Designing a nanobody against a molybdate transporter ATP-binding protein

The target is a molybdate transporter ATP-binding protein from Acetobacterium, or possibly one domain of it. The site lies mostly on strands, with adjoining loops, and combines hydrophobic side chains with polar and charged ones.

Target sequence: MNDELLYTPEEISQKLKITKNTVYEMVKRGDLEAHRLGKHLRISQSQFDNYLLKSKGSANQYQGTVFMEGDDQFVKIDDVNIHVHTDLTGAVKLSIRPEDIILSLEPFTSSARNIFKGQVVDLIDNADGVKVILDIGIPIMSLITRKSLENMKISKGCELYAVFKTMSITVYK

The binder is a nanobody (VHH) of 114 residues, with binding loops CDR1, CDR2 and CDR3.

Starting sequence: DVQLQESGGGLVQAGGSLRLSCAASGSTSSLFNMGWWRQAPGKEREFVARIILGDYIKLADSVKGRFTISIDSAENTLALQMNRLKPEDTAVYYCFASNFLKYWGQGTQVTVSS

Co-folded model of the target and the binder:
């Protein structure tokens, strides 16, 4: 369990191709977690892997358990059963990119196996587009354009469907 | 690392009230989804209430109108106000909180006698 490599800020700076000072600033800001041993910083493999996942803009991360129902695979997260495709079993983690979540005003038939009704929790409008946070039983984030937000008349409290393909889900340990 | 500690459980007569609290400690600044689940003897754990990003609230239908969920930011605590309690509300109540990781408390017993 504790066989993880510990990296120095210098080693992290080399892996990310940034300055060592930038690594120290990342830790100071809370962007990168680290262990502090006196005035020395050490970054575990787990801390580095978590940074890489977060820096790819992936906000939809979950922990659940794989189970089968007939020929279909699911991961159960709270009361939500998400269709997955994986050779993994037992306890797993899921990652779904916000840009891979389609928002729909109405249910519809498609190749996407995951369709969940949800209520808009919040909207975060910035330069990259609009992040729409829904409660589908778990919080889920979709990234859409401002034009789509306007055309669909999405606001806080609206009911929408979150739609995403099994192939858009990364399942890992 | 986050630790959750529930308090406020106990024995109460039907029609009475209890207030559960959940104190969160550790690296709590990134928690955005917090709430309560319960497990009655011989039953699966069931959802009671959640609060997302501090102001979006969802309650289970079975407790709507009777229970209120809130966050006391000054004390860094999650609360569940339970009114007009019924024997069917008897369960162990678990606090949960999450960011991308999920954290659970140890549970607090609520017993509602007729």
């Amino acid at each position: 369990m504790n066989d993880e490599l510990l990296y120095t800020p210098e080693e992290i700076s080399q892996k990310l191709k940034i300055t060592k000072n930038t690594v120290y600033e990342m830790v100071k800001r809370g962007d990168l977690e680290a262990h502090r041993l006196g005035k020395h910083l050490r970054i575990s493999q787990s801390q580095f892997d978590n940074y890489l996942l977060k820096s790819k803009g992936s906000a939809n991360q979950y922990q659940g358990t794989v189970f089968m129902e007939g020929d279909d695979q699911f991961v159960k997260i709270d009361d939500v059963n998400i269709h997955v495709h994986t050779d993994l079993t037992g306890a797993v983690k899921l990652s779904i990119r916000p840009e891979d979540i389609i928002l729909s005003l109405e249910p519809f038939t498609s190749s996407a196996r995951n369709i969940f009704k949800g209520q808009v929790v919040d909207l975060i409008d910035n330069a990259d587009g609009v992040k729409v946070i829904l409660d589908i039983g778990i919080p889920i984030m979709s990234l859409i354009t401002r034009k789509s937000l306007e055309n669909m008349k999405i606001s806080k409290g609206c009911e929408l469907y979150a739609v995403f393909k099994t192939m858009s889900i990364t399942v890992y340990k | 690392d986050v630790q959750l500690q529930e308090s406020g459980g106990g024995l109460v007569q039907a029609g009475g009230s209890l207030r559960l609290s959940c104190a969160a400690s550790g690296s709590t600044s990134s928690l955005f989804n917090m709430g309560w689940w319960r497990q009655a003897p011989g039953k699966e754990r069931e959802f009671v209430a959640r609060i997302i990003l501090g102001d979006y609230i969802k309650l289970a239908d079975s407790v709507k109108g009777r229970f209120t969920i809130s966050i006391d930011s000054a004390e860094n605590t999650l609360a569940l106000q339970m009114n007009r309690l019924k024997p069917e509300d008897t369960a162990v109540y678990y606090c949960f909180a999450s960011n991308f990781l999920k954290y659970w408390g140890q549970g607090t017993q609520v017993t509602v006698s007729s």

Numbering is sequential along each chain and follows no antibody scheme. All structures and outcomes here are computed, from models judged at the interface, and none is measured. Each round mutates the running best, initially the starting design, and is compared with it.

Round 1. What happens with L to I at position 53 and K to R at position 58? In CDR2, L53 grazes target V121, D122 and I133, while K58 grazes target D135. Prediction: The modelled interface deteriorates sharply. No reliable pose emerges, although both mutations are conservative, and neither can be blamed individually.

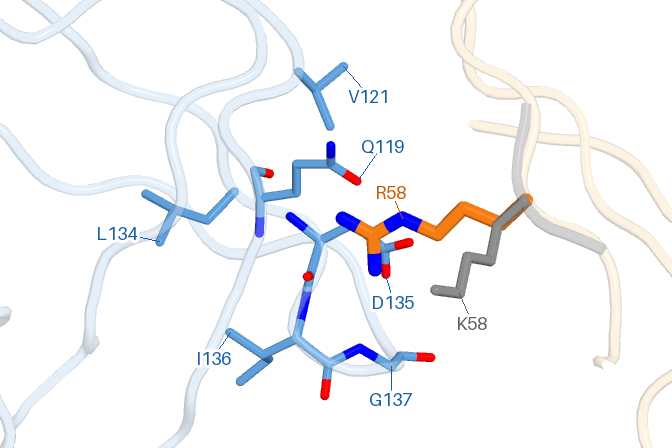
K to R at position 58 near target V121 and D135, with the old side chain gray, the new one orange and target residues blue. In every panel, a dashed line is a polar contact in that particular model; the text counts only contacts that most of the models share.

Round 2. How does L to S at position 53 fare alone? The leucine makes only glancing contact with target V121, D122 and I133. Prediction: This mutation is predicted to improve binding and joins the running best. S53 hydrogen-bonds to target D122, the pose shifts, and binder F100 gains packing against target N60, Y62 and P139. A small hydroxyl group plausibly suits the acidic neighbor, though the repositioning may matter as much.

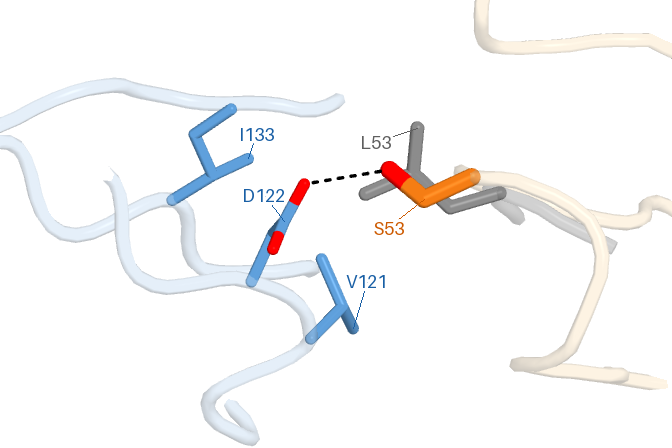
L to S at position 53, with target V121, D122 and I133.

Round 3. What follows from Y to K at position 56? This CDR2 tyrosine hydrogen-bonds to target Q119 and D135, packing against both and against V121. Prediction: The variant is far less likely to bind, by the model, which cannot place it confidently. Lysine could in principle pair with D135, but a flexible chain probably cannot replace a flat ring tipped with a hydroxyl.

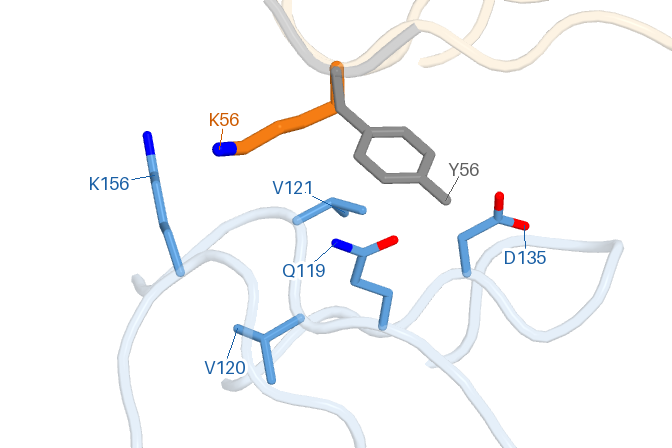
Y to K at position 56, with target Q119, V121 and D135.

Round 4. What does K to N at position 58 do? The lysine only brushes target D135. Prediction: The mutation is predicted to impair binding severely, leaving no dependable pose. So light a contact does not explain so large a loss. Charge near D135 may contribute, but the arginine variant in round 1 kept that charge and also fared badly, albeit with a second mutation.

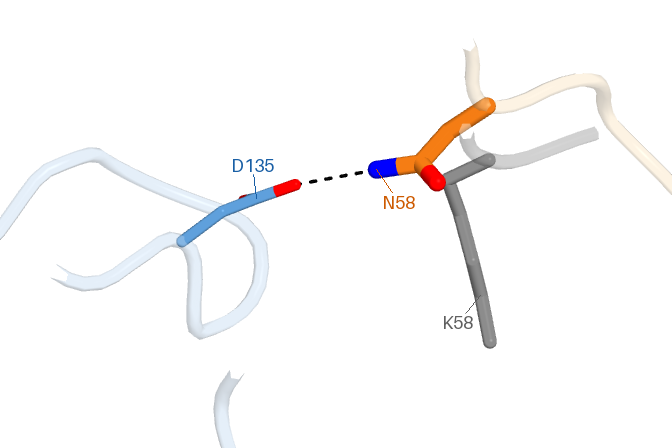
K to N at position 58, with target D135.

Round 5. What comes of S to N at position 53 with K to N at position 102? S53 hydrogen-bonds to target D122, and K102 in CDR3 forms a salt bridge with target D78. Prediction: The modelled interface deteriorates greatly, and no convincing arrangement is found. Neutral asparagine cannot form the salt bridge, a possible cause, but the mutations cannot be judged separately.

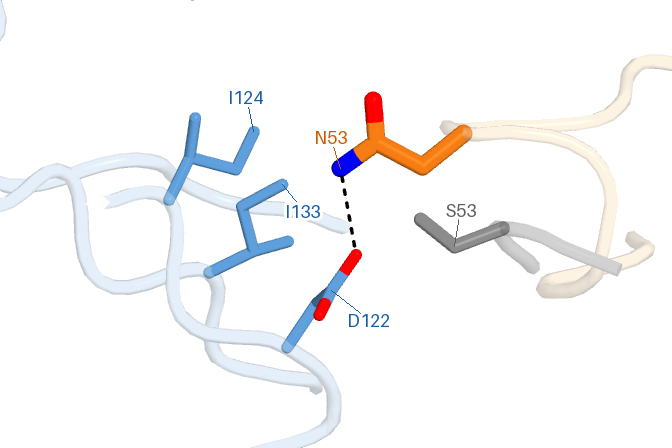
S to N at position 53, with target D122, I124 and I133.

Round 6. How does the design respond to L to W at position 101? This CDR3 leucine packs against target Q61 and Y62, and its backbone hydrogen-bonds to that of Q61. Prediction: The modelled interface improves, making this the running best. W101 keeps those contacts and reaches target Q63 and K93, while binder K102 gains a backbone hydrogen bond to target Q63. The broad indole ring probably covers strand surface that leucine leaves exposed.

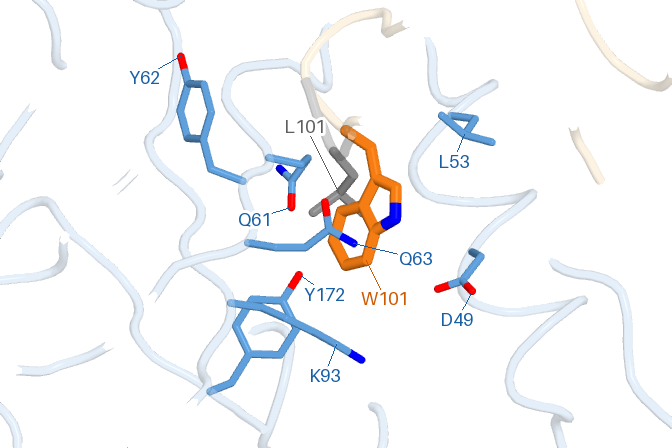
L to W at position 101, with target Q61, Y62, Q63 and K93.

Round 7. What about F to Y at position 100 with W to T at position 101? F100 nestles among target A59, N60, Y62, P139, I140 and M141, while W101 lies along target Q61, Y62, Q63 and K93. Prediction: By the model, binding becomes much less likely. The pose moves, Y100 instead meets target D49 and Q61 and hydrogen-bonds to Y172, and T101 just skims Q63. Binder S53 also loses its hydrogen bond. Either the added hydroxyl or the missing indole could be responsible.

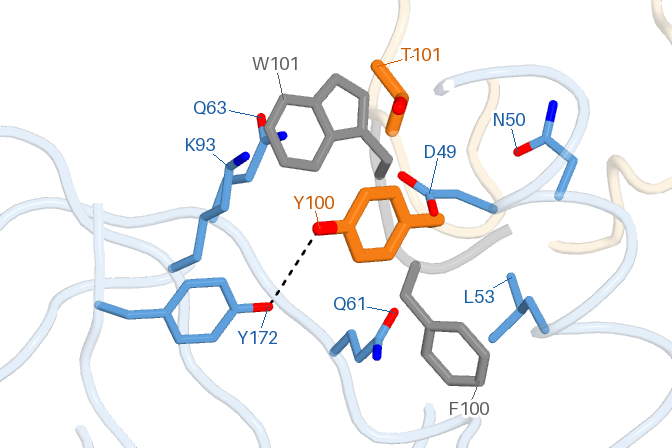
F to Y at position 100 and W to T at position 101, with target D49, Q61, Q63 and Y172.

Round 8. What is the effect of S to L at position 53? The serine hydrogen-bonds to target D122. Prediction: This reversal is predicted to impair binding. In a shifted pose, the leucine packs against the target's own L53. Binder I52 gains target P139, but binder F32 loses target I133 and F100 loses target A59 and N60. The cost may lie in this wider rearrangement.

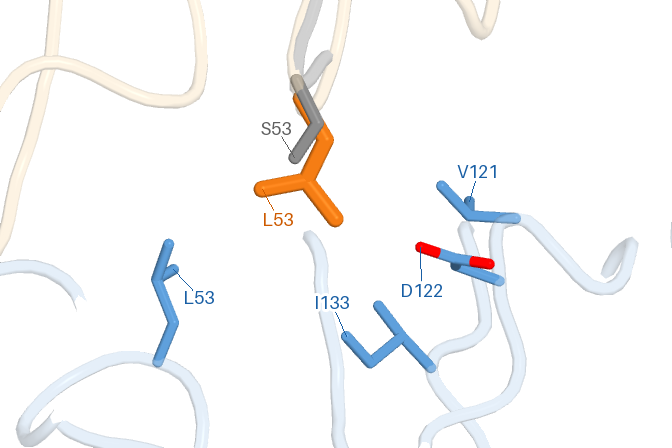
S to L at position 53, with target L53, V121, D122 and I133.

Round 9. How do F to Y at position 100 and K to N at position 102 play out? F100 occupies its partly hydrophobic patch, and K102 has the salt bridge to target D78 and the backbone bond to Q63. Prediction: The modelled interface deteriorates badly, with no trustworthy pose. Burying a hydroxyl and removing a charge could each be costly, but this pairing isolates neither.

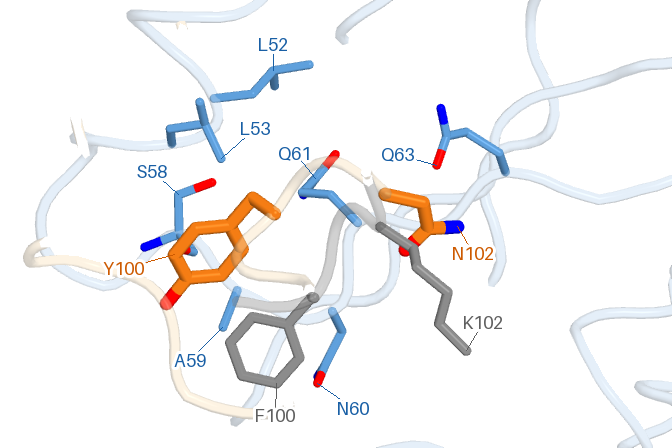
F to Y at position 100 and K to N at position 102, with target A59, N60, Q61 and Q63.

Round 10. What does N to T at position 99 bring? This CDR3 asparagine lightly touches target L53 and P139. Prediction: The variant is less likely to bind, by the model. T99 packs against target L53, but the pose shifts: binder F32 loses target I133, F100 loses target I140, and K102 loses its bond to target Q63. Threonine's branching near the backbone may bend the loop unfavorably.

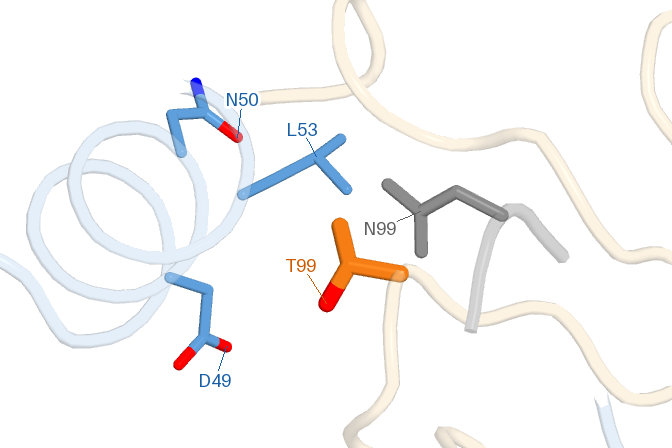
N to T at position 99, with target D49, N50 and L53.

Round 11. What happens with S to G at position 98 and Y to F at position 103? Neither CDR3 residue touches the target consistently. Prediction: The pair is predicted to improve binding, and both enter the running best. The new residues make no steady contact either, and binder K102 loses its backbone bond to target Q63. Contacts do not explain the gain. An effect on loop shape is conceivable, but neither mutation can be credited alone.

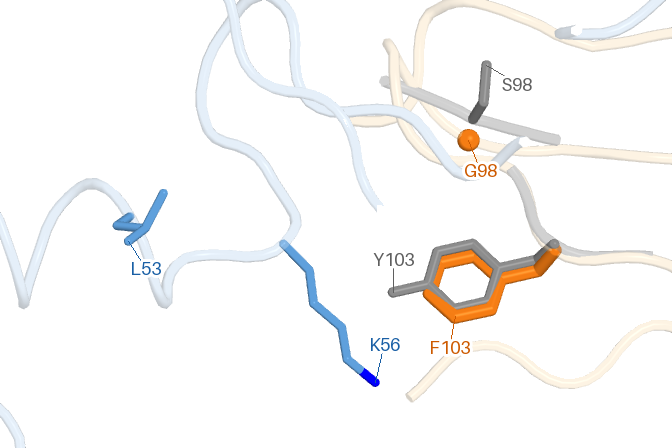
S to G at position 98 and Y to F at position 103, with target L53 and K56.

Round 12. Where does F to A at position 100 lead? The ring now packs against target S58, A59, N60, Y62, P139, I140 and M141. Prediction: The modelled interface deteriorates steeply. In an altered pose, A100 packs only against target Q61, binder W101 loses its backbone bond and its packing on target Y62, and binder F32 leaves target P139. Binder R50 gains a hydrogen bond to the backbone of target G137, without compensating. The phenyl ring probably anchors the whole loop.

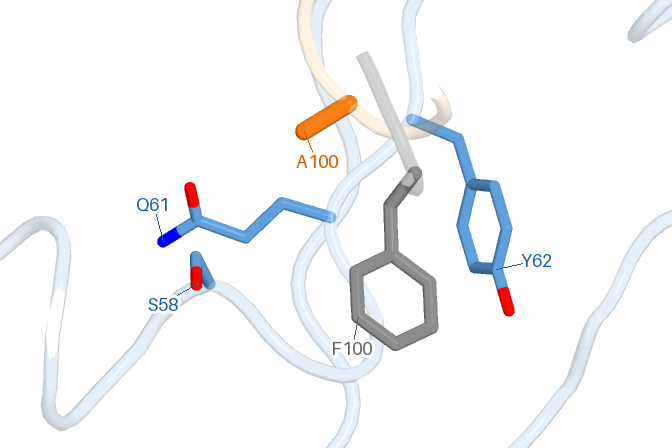
F to A at position 100, with target S58, Q61 and Y62.

Round 13. What results from D to S at position 55? This CDR2 aspartate forms a salt bridge with target K156. Prediction: The modelled interface is essentially unchanged in quality, and the running best keeps D55. Serine makes no lasting target contact. The bridge seems to contribute little, as is common for charge pairs exposed to water.

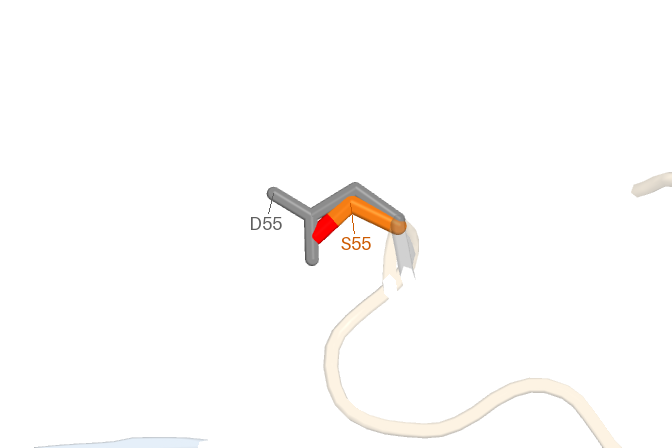
D to S at position 55, with no target residue close enough to be drawn.

Round 14. How do S to N at position 53 and Y to G at position 56 fare together? S53 hydrogen-bonds to target D122, and Y56 engages target Q119, V121 and D135. Prediction: They are predicted to impair binding greatly. N53 bonds to the backbone of target V121, while G56 makes no steady contact. Binder W37 loses packing on target D79, and binder R50 on target G137. Given round 3, the missing ring is the likelier cause, though N53 may contribute.

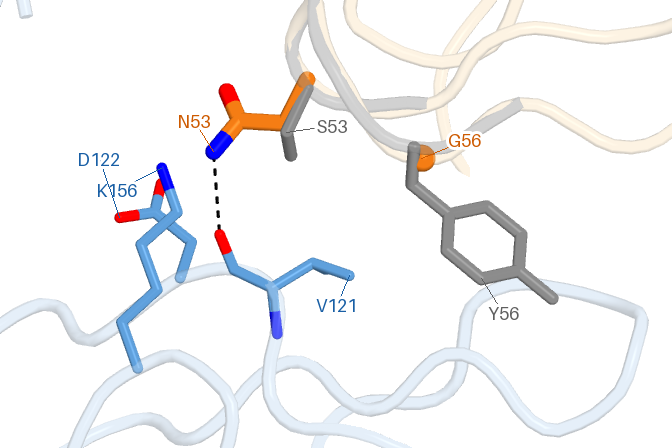
S to N at position 53 and Y to G at position 56, with target V121, D122 and K156.

Round 15. What does S to L at position 53 do now that G98 and F103 are present? The serine still hydrogen-bonds to target D122. Prediction: By the model, the variant is about as likely to bind, so S53 stays. Leucine packs against D122, and binder R50 gains a hydrogen bond to the backbone of target G137. Compared with rounds 2 and 8, this suggests that serine's advantage depends on the surrounding sequence and pose.

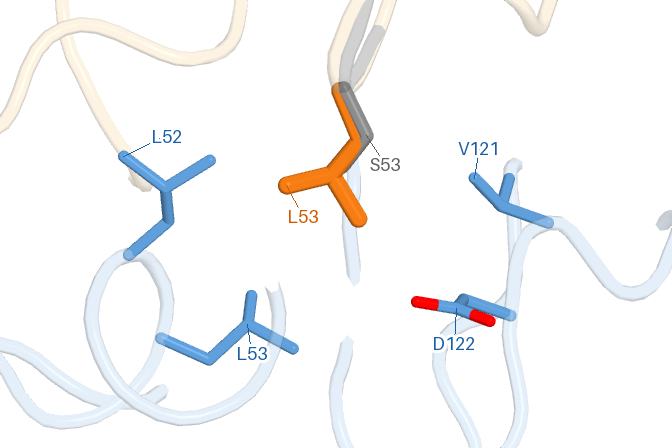
S to L at position 53, with target L53, V121 and D122.

Round 16. What follows from Y to N at position 56? The tyrosine packs across target Q119, V121 and D135, hydrogen-bonding to Q119 and D135. Prediction: The modelled interface suffers a large deterioration. N56 retains the Q119 bond and V121 packing but loses D135, while binder W37 and R50 again lose packing on target D79 and G137. Asparagine is probably too short to span this patch.

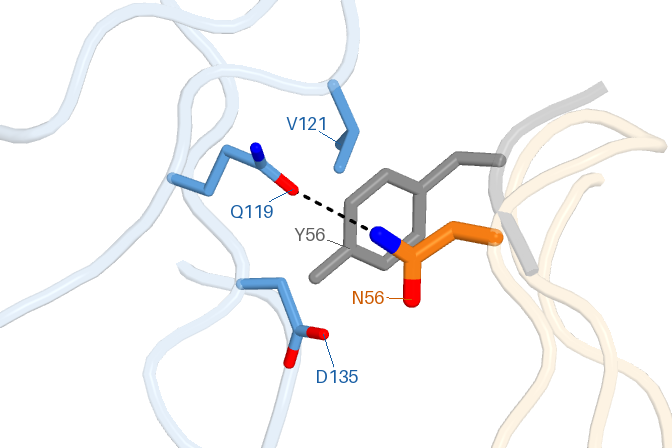
Y to N at position 56, with target Q119, V121 and D135.

Round 17. What comes of F to L at position 100 with K to R at position 102? F100 sits between target Y62, P139 and their neighbors, and K102 pairs with target D78. Prediction: Binding is far less likely, by the model. R102 preserves the salt bridge, but the pose shifts and L100 merely grazes target Q61 and Y62. Binder W101 loses its backbone bond and its packing on target Y62. The resemblance to round 12 points toward the lost phenyl ring, without clearing arginine.

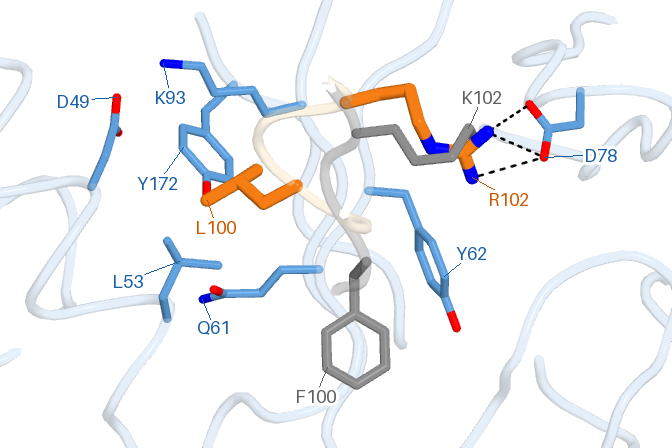
F to L at position 100 and K to R at position 102, with target Q61, Y62, D78 and K93.

The overall best design comes from round 11 and carries L to S at position 53, S to G at position 98, L to W at position 101 and Y to F at position 103. Its modelled interface is confident and greatly improved over the start.

Final sequence: DVQLQESGGGLVQAGGSLRLSCAASGSTSSLFNMGWWRQAPGKEREFVARIISGDYIKLADSVKGRFTISIDSAENTLALQMNRLKPEDTAVYYCFAGNFWKFWGQGTQVTVSS

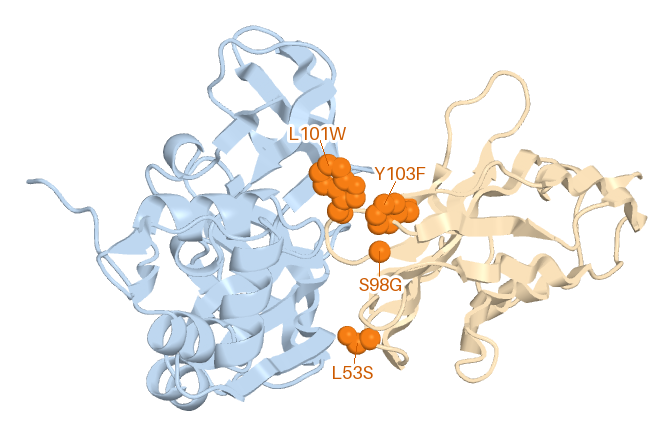
The final complex, with the target pale blue, the binder pale orange and side chains that differ from the start as orange spheres.

For this target, the predictions favor aromatic anchors on the binder: phenylalanine at 100 against target Y62 and P139 to M141, tryptophan at 101 along target Q61 to Q63 and K93, and tyrosine at 56 across target Q119, V121 and D135. Around them, the best model keeps binder F32 and N33 on target P139, W37 on target D78 and D79, and I52 on target V121. It pairs binder R50 with target D135 and binder K102 with target D78, although neither charge is tested alone.

The predictions also favor G98 and F103 as a pair and, depending on context, serine at 53 beside target D122, while the charge at binder position 55 appears optional. They argue against shrinking or replacing the rings at 56 and 100, and against assuming that binder K58 and N99 are free to change because they touch the target so lightly.